Client: What surface does the binder cover on this target, a CCHC-type zinc finger protein from Anthemideae?

Target sequence: MTTSVGNNSVLRSFFEKQKLTGPNFIDWYRQLRIILSAEDKETYLEHPIPAAPVATPGHPVLPETLAAHTAWVKGSKDIAAFMLMTMDLEIQRNLTHLGAYDMLQELKTMFAQQAEQELLQTAREFHSCKQEEGFRESGRF

Starting binder: DSIRRRFAEAIKSMPAEMAKYLKSFIERIKERIDEEDEEEREFRKMLEELIEVAEKKIEEAESN

Predicted complex (target, then binder):
């Protein structure tokens, strides 16, 4: 952690201006990563919650192994809850059971899919214009 | 203002389990704010309000 002044300013700005929308997803994501980097918590966005430890015959789960997993779940869920607070209710409703990593992947899919749909529609409209321009190109080139 | 109202609505809509995590997260943020910094006073007040909303959500779920 570098300085508390810069981190508080970014965090305050995020709280004052943030709501997740489709168009602002990239900016929202950048701001979120800045905040988490200052807390040394980016790992919860980069990795899913590990599988819960499972006891086997003769090998019970050690208390420290269980505690480490519990801490990971808490860290991931802390960030996920923060993310949920910044979302429209329609977006939030479908994500309330996820850790931060899985939640981020769903958001990427949600907004990348819309951007892909808009790109495909633009390509179809451009292609129609290109058919007439292609006629000119074949006559010239 | 509309952001505070929006955050409060989002907290009320999340599961109580997630509200517990959120409360803990916001408490950590509040602990890092210099209590003597007047510029941070409104931000600290907002965080306290959000903590109260989360606490109420948790209490309602524990009553059920």

Consultant: It covers a largely helical face. Target L11, F15, A81, F82, L84 and M85 form a hydrophobic patch, bordered by charged residues such as R12, E39, K74, K77 and D78. All structures and binding effects here are computed, with none measured in a laboratory. Mutations are always in the binder, and each mutant is compared with the reference, the best design so far.

Client: Binder R28 lies near target K41, which is also positive. What does R28->I do?

Consultant: It is predicted to weaken binding severely, and no reliable bound arrangement emerges. The contacts don't explain this, since removing a repulsion would ordinarily help.

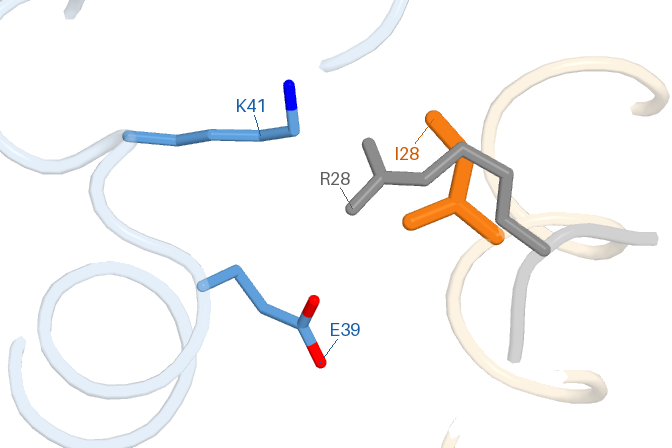
R28->I near target E39 and K41, with the old side chain gray, the new one orange and target residues blue. Here and below, any dashes link polar atoms that lie close in one sampled model; some don't hold up in repeat predictions, and the text doesn't count them.

Client: And Y21->H? The tyrosine rests against target K74, K77 and D78.

Consultant: Predicted affinity increases, and this becomes the reference. Histidine keeps those neighbors and adds a hydrogen bond to D78, so the smaller ring probably places a donor well for that carboxylate. Binder F25 also gains target L36, while binder F7 loses target T86.

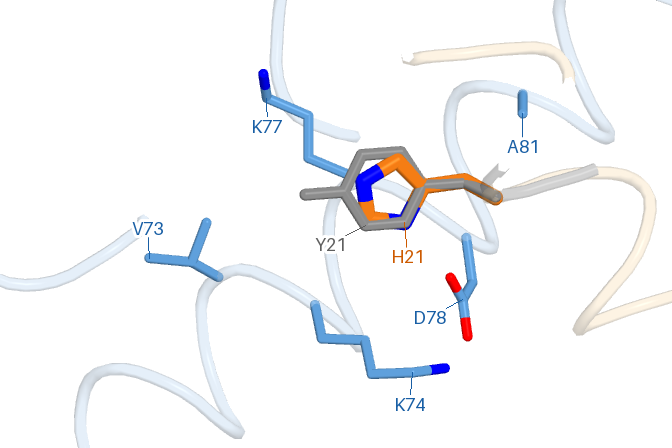
Y21->H beside target K74, K77 and D78.

Client: Take A10->L/M18->F/F25->Y/M46->F. A10 touches target M85, and its backbone hydrogen-bonds to Q92. M18 meets target K77, A80, A81 and L84; F25 meets L36, D78 and F82; M46 meets F15.

Consultant: This is a far poorer predicted binder, with no dependable placement. Every side chain grows, so crowding is plausible, but no single mutation can be blamed.

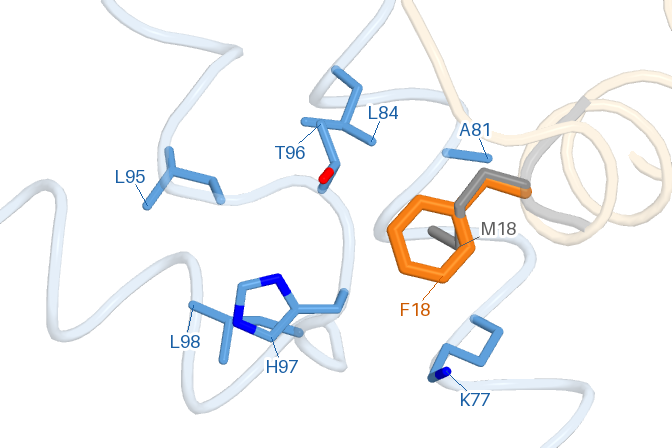
M18->F superimposed on the reference complex, near target K77, A81 and L84.

Client: What about S13->N, where the serine only grazes target L89 and Q92?

Consultant: Predicted affinity is essentially unchanged, so the reference stays. Asparagine lies against L89, but that peripheral contact seems to add little.

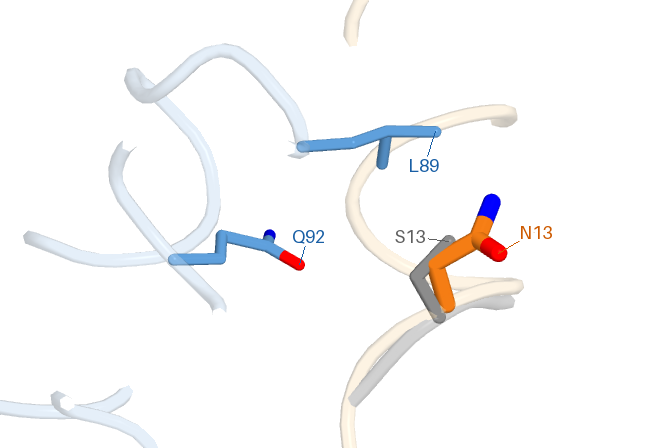
S13->N with target L89 and Q92.

Client: Binder L47 leans on target F15. How does L47->Q fare?

Consultant: It is predicted to bind more weakly. Glutamine still reaches F15, and binder E39 gains a salt bridge to target R12. The likely cost is a polar amide where leucine offered the aromatic ring a nonpolar surface.

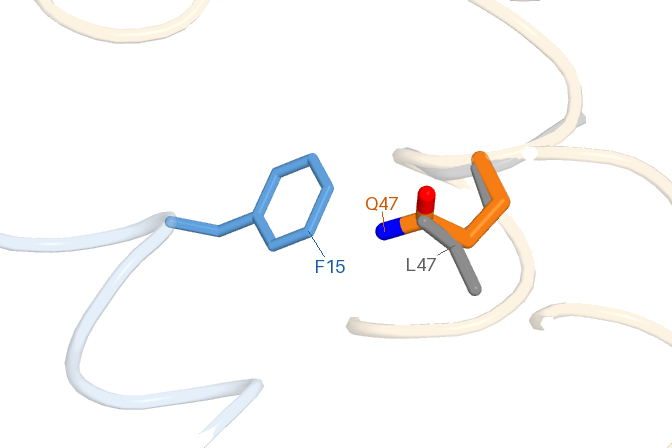
L47->Q next to target F15.

Client: Consider R6->H/I11->G/F25->L/F43->H. R6 touches the similarly charged target K19, and I11 touches M85. F25 contacts target L36, D78 and F82, while F43 covers L11, R12 and F15.

Consultant: The set is predicted to destabilize the complex greatly, leaving its geometry uncertain. Hydrophobic surface shrinks at several sites, and glycine may loosen the first helix. These effects can't be separated.

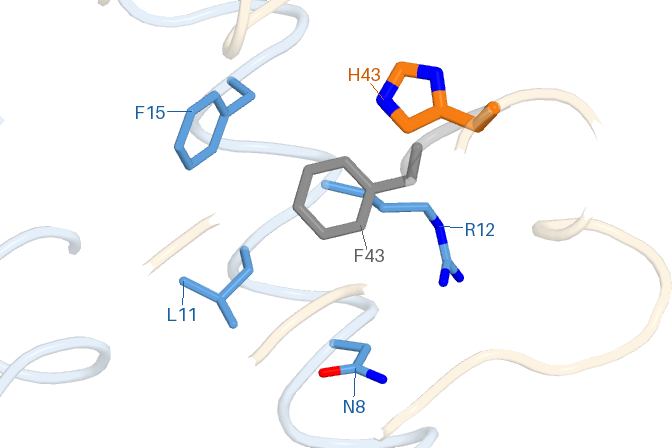
F43->H overlaid on the reference complex, with target L11, R12 and F15.

Client: And R6->M/P15->G/M46->Q/L50->R? R6 adjoins target K19, and P15 touches T96. M46 and L50 both meet target F15, with L50 also reaching M85.

Consultant: Predicted affinity decreases sharply, and the binder finds no convincing position. Placing an amide and a charge beside the hydrophobic patch could be costly, as could trading a rigid loop proline for glycine.

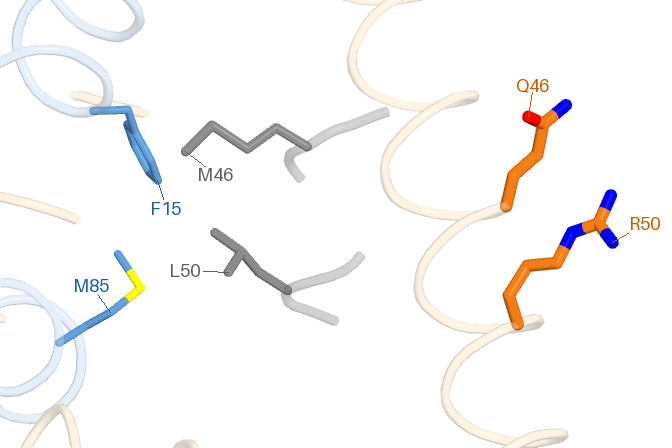
L50->R/M46->Q superimposed on the reference complex, near target F15 and M85.

Client: What happens with I3->M? The isoleucine sits against target E16.

Consultant: Predicted binding stays about level, and the mutation isn't kept. Methionine touches the same residue, suggesting that this edge position is indifferent between the two nonpolar shapes.

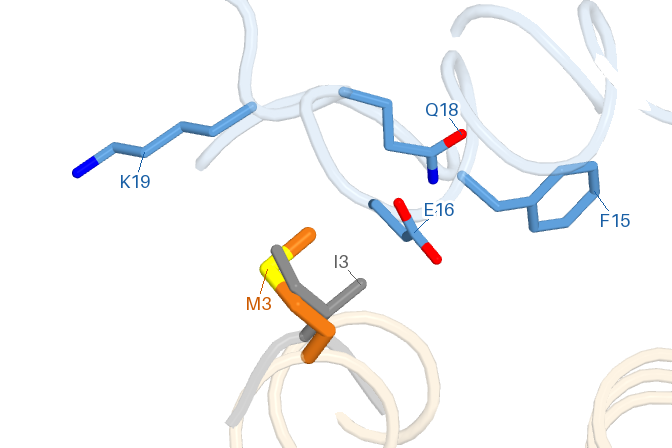
I3->M near target F15, E16, Q18 and K19.

Client: How about L22->F/R28->I/I29->N/E40->Q? L22 contacts target A81, F82 and M85. R28 touches target E39 near K41, and I29 meets L11 and F15. E40 hydrogen-bonds to target N8 and forms a salt bridge with R12.

Consultant: This mutant is predicted to bind far more weakly, without a trustworthy pose. R28->I has a similar effect alone, so we learn little about the others, although an amide at 40 cannot form a salt bridge.

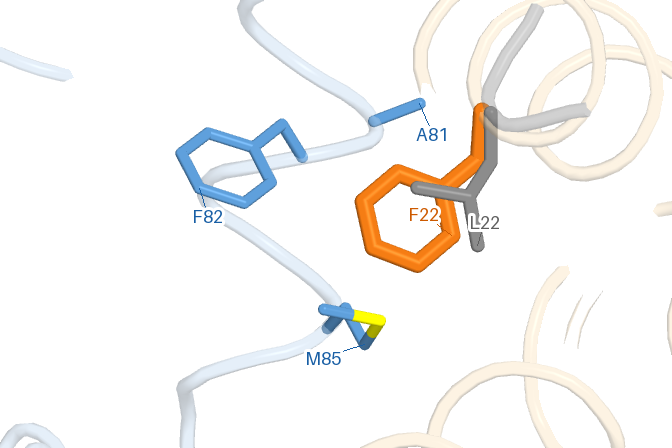
L22->F overlaid on the reference complex, with target A81, F82 and M85.

Client: What does A10->V do by itself, given alanine's contact with target M85 and its backbone bond to Q92?

Consultant: It is predicted to weaken binding. Valine retains M85, but the Q92 bond disappears and binder L22 loses target F82. The extra bulk may disturb how closely the first helix sits.

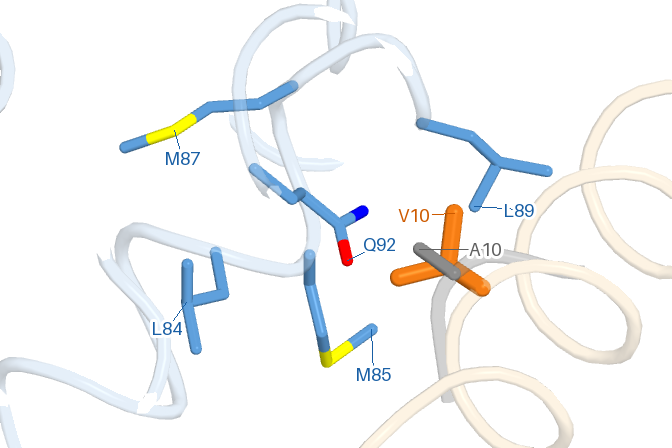
A10->V among target L84, M85, L89 and Q92.

Client: Take L22->I/I29->E/E40->K/L50->F. L22 meets target A81, F82 and M85; I29 meets L11 and F15; E40 bonds to N8 and R12; L50 touches F15 and M85.

Consultant: It is a much poorer predicted binder, and its placement is unresolved. A carboxylate beside the hydrophobic patch and a lysine facing target R12 are both plausible liabilities, though neither is isolated.

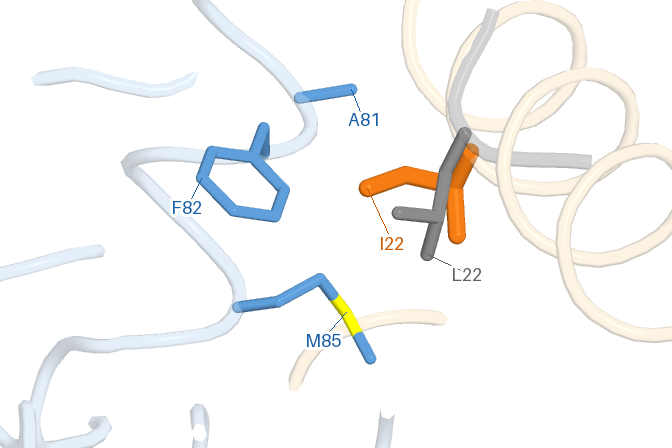
L22->I with target A81, F82 and M85.

Client: And E9->D/P15->S/L22->F/E40->D? E9 brushes target L89, and P15 touches T96. L22 lies on target A81, F82 and M85, while E40 engages N8 and R12.

Consultant: Predicted affinity decreases steeply. Both aspartates preserve the old contacts, and binder S24 and E39 gain polar links to target D78 and R12, respectively. However, S15 lets go of target T96, and F22 misses F82. Binder A10 loses its bond to target Q92, and binder M18 loses K77 and L84. The loop and neighboring helices probably sit less snugly.

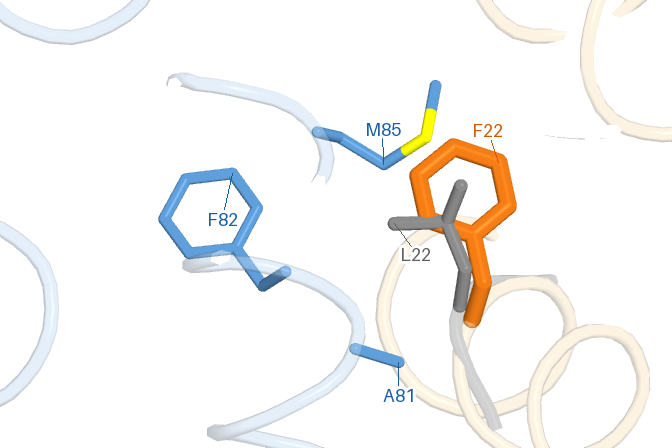
L22->F beside target A81, F82 and M85.

Client: What about I3->P/F7->R/R32->K/E36->D? I3 touches target E16, and F7 meets F15 and M85. R32 has a salt bridge to target E39 and a backbone hydrogen bond with S4. E36 has no lasting target contact.

Consultant: Together they are predicted to stabilize the complex, and this becomes the reference. R7 still touches target M85 and hydrogen-bonds to the backbone of F14, F15 and Q18. Arginine suits carbonyls exposed near a helix end, which may explain the gain, though no mutant isolates it.

P3 shifts to target K17, K32 keeps the salt bridge without the S4 bond, and D36 stays free. Binder I26 gains target F15, and M46 gains E16. Binder I11, L22 and F25 lose target M85, F82 and L36, respectively.

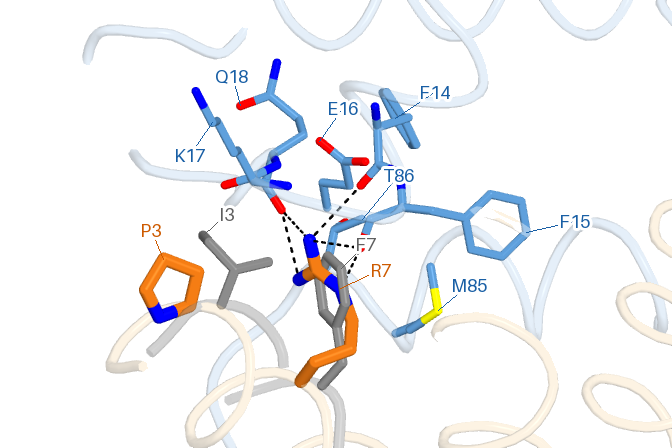
F7->R/I3->P with target F14, F15, K17, Q18 and M85.

Client: Binder A10 still touches target M85 and bonds to Q92. How does A10->L do alone?

Consultant: It is predicted to bind more weakly. Leucine keeps the Q92 bond but leaves M85 for target M87 and L89, while binder M14 picks up M85. Losing the Q92 bond therefore can't account for both valine and leucine. A close fit that favors a small side chain could.

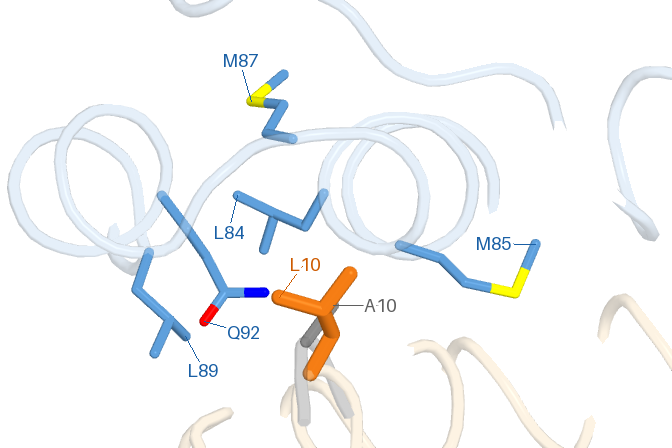
A10->L among target M85, M87, L89 and Q92.

Client: Consider R6->F/A10->R/L22->A/F43->E. R6 touches target K19, and A10 engages M85 and Q92. L22 meets target A81 and M85, and F43 covers L11, R12 and F15.

Consultant: The combination is predicted to weaken binding. F6 adds target T86, and R10 adds L89 and a hydrogen bond to the M87 backbone. A22 loses target A81, though. E43 forms a salt bridge with target R12 but gives up L11 and F15 and lies near the negative E16. Binder I26 and I29 also lose target F15. Uncovering the hydrophobic patch may outweigh the new polar bonds.

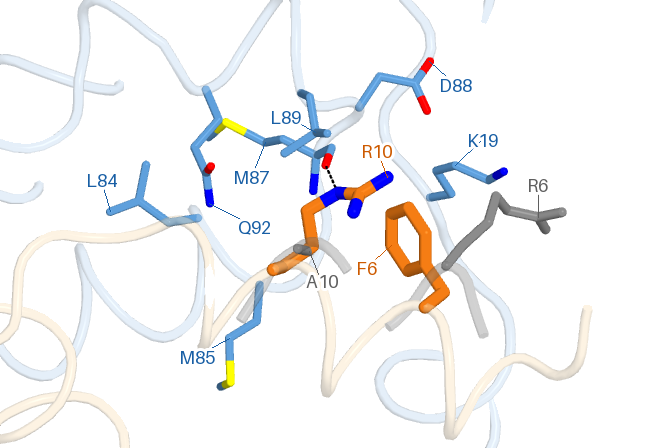
A10->R/R6->F near target K19, M85, M87, L89 and Q92.

Client: And H21->E? Histidine touches target K74 and K77 and hydrogen-bonds to D78.

Consultant: Predicted affinity decreases greatly. Glutamate makes a salt bridge with target K74, but puts a negative charge beside D78 in place of the hydrogen bond. Binder S24 loses its bond to target K74, M18 loses K77, and R6 loses K19. With tyrosine, histidine and glutamate compared, suiting D78 seems to matter more than pairing with a lysine.

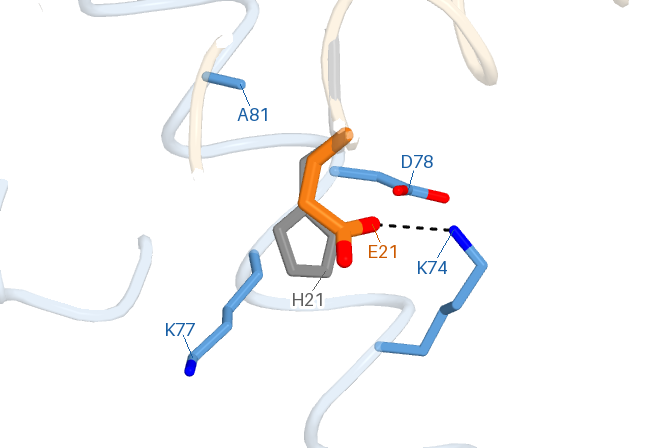
H21->E beside target K74, K77 and D78.

Client: What does I26->N do, where isoleucine contacts target F15?

Consultant: It is predicted to destabilize the complex severely, with no credible docking arrangement. Asparagine is polar and a poor helix former, so it may both spoil the cover over F15 and unsettle the binder's second helix.

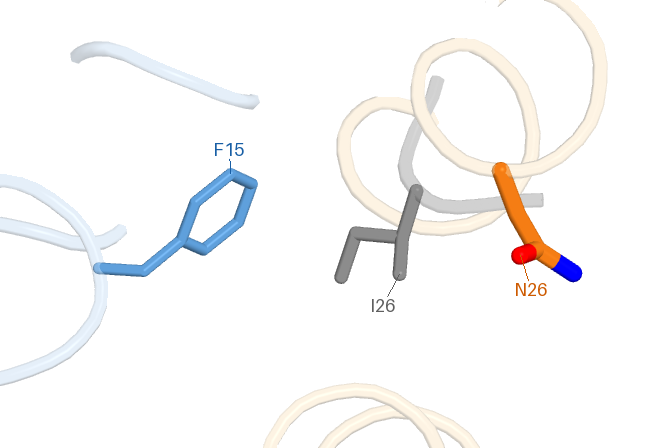
I26->N superimposed on the reference complex, next to target F15.

Client: Which design comes out best overall?

Consultant: The one carrying I3->P/F7->R/Y21->H/R32->K/E36->D. It is a better predicted binder than the start, and its interface is modelled with confidence.

Final binder: DSPRRRRAEAIKSMPAEMAKHLKSFIERIKEKIDEDDEEEREFRKMLEELIEVAEKKIEEAESN

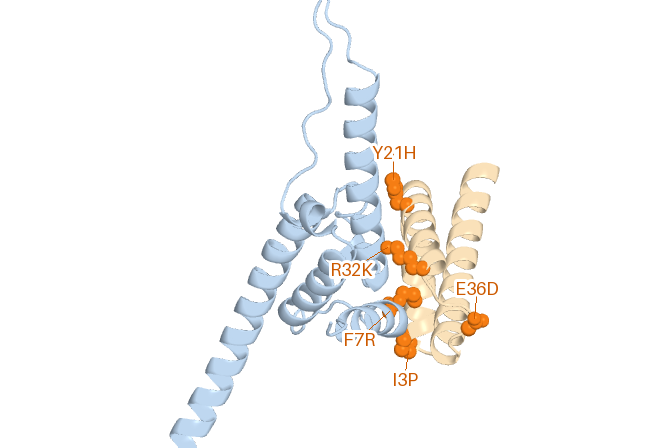
The whole final complex, with the target pale blue, the binder pale orange and side chains that differ from the start as orange spheres.

Client: So what does this target want from a binder?

Consultant: The predictions favor nonpolar cover around target F15, supplied by binder F25, I26, I29, F43, M46, L47 and L50. Single mutations support this at 26 and 47; the rest relies on contacts and combined mutants. Binder M14, M18 and L22 extend that cover over target A81, L84 and M85, and a small alanine is preferred at 10.

At the rim, they favor histidine at 21 as a hydrogen-bond partner for target D78. Binder R7 against the target backbone and K32 opposite target E39 also fit, though their benefit appears only as part of a group. Binder 3 and 13 look more tolerant.

The predictions disfavor polar side chains against target F15, valine or leucine at binder 10, a negative charge at 21 and isoleucine in place of R28. An added salt bridge is not expected to rescue a design that uncovers the hydrophobic patch or brings a carboxylate up to target D78.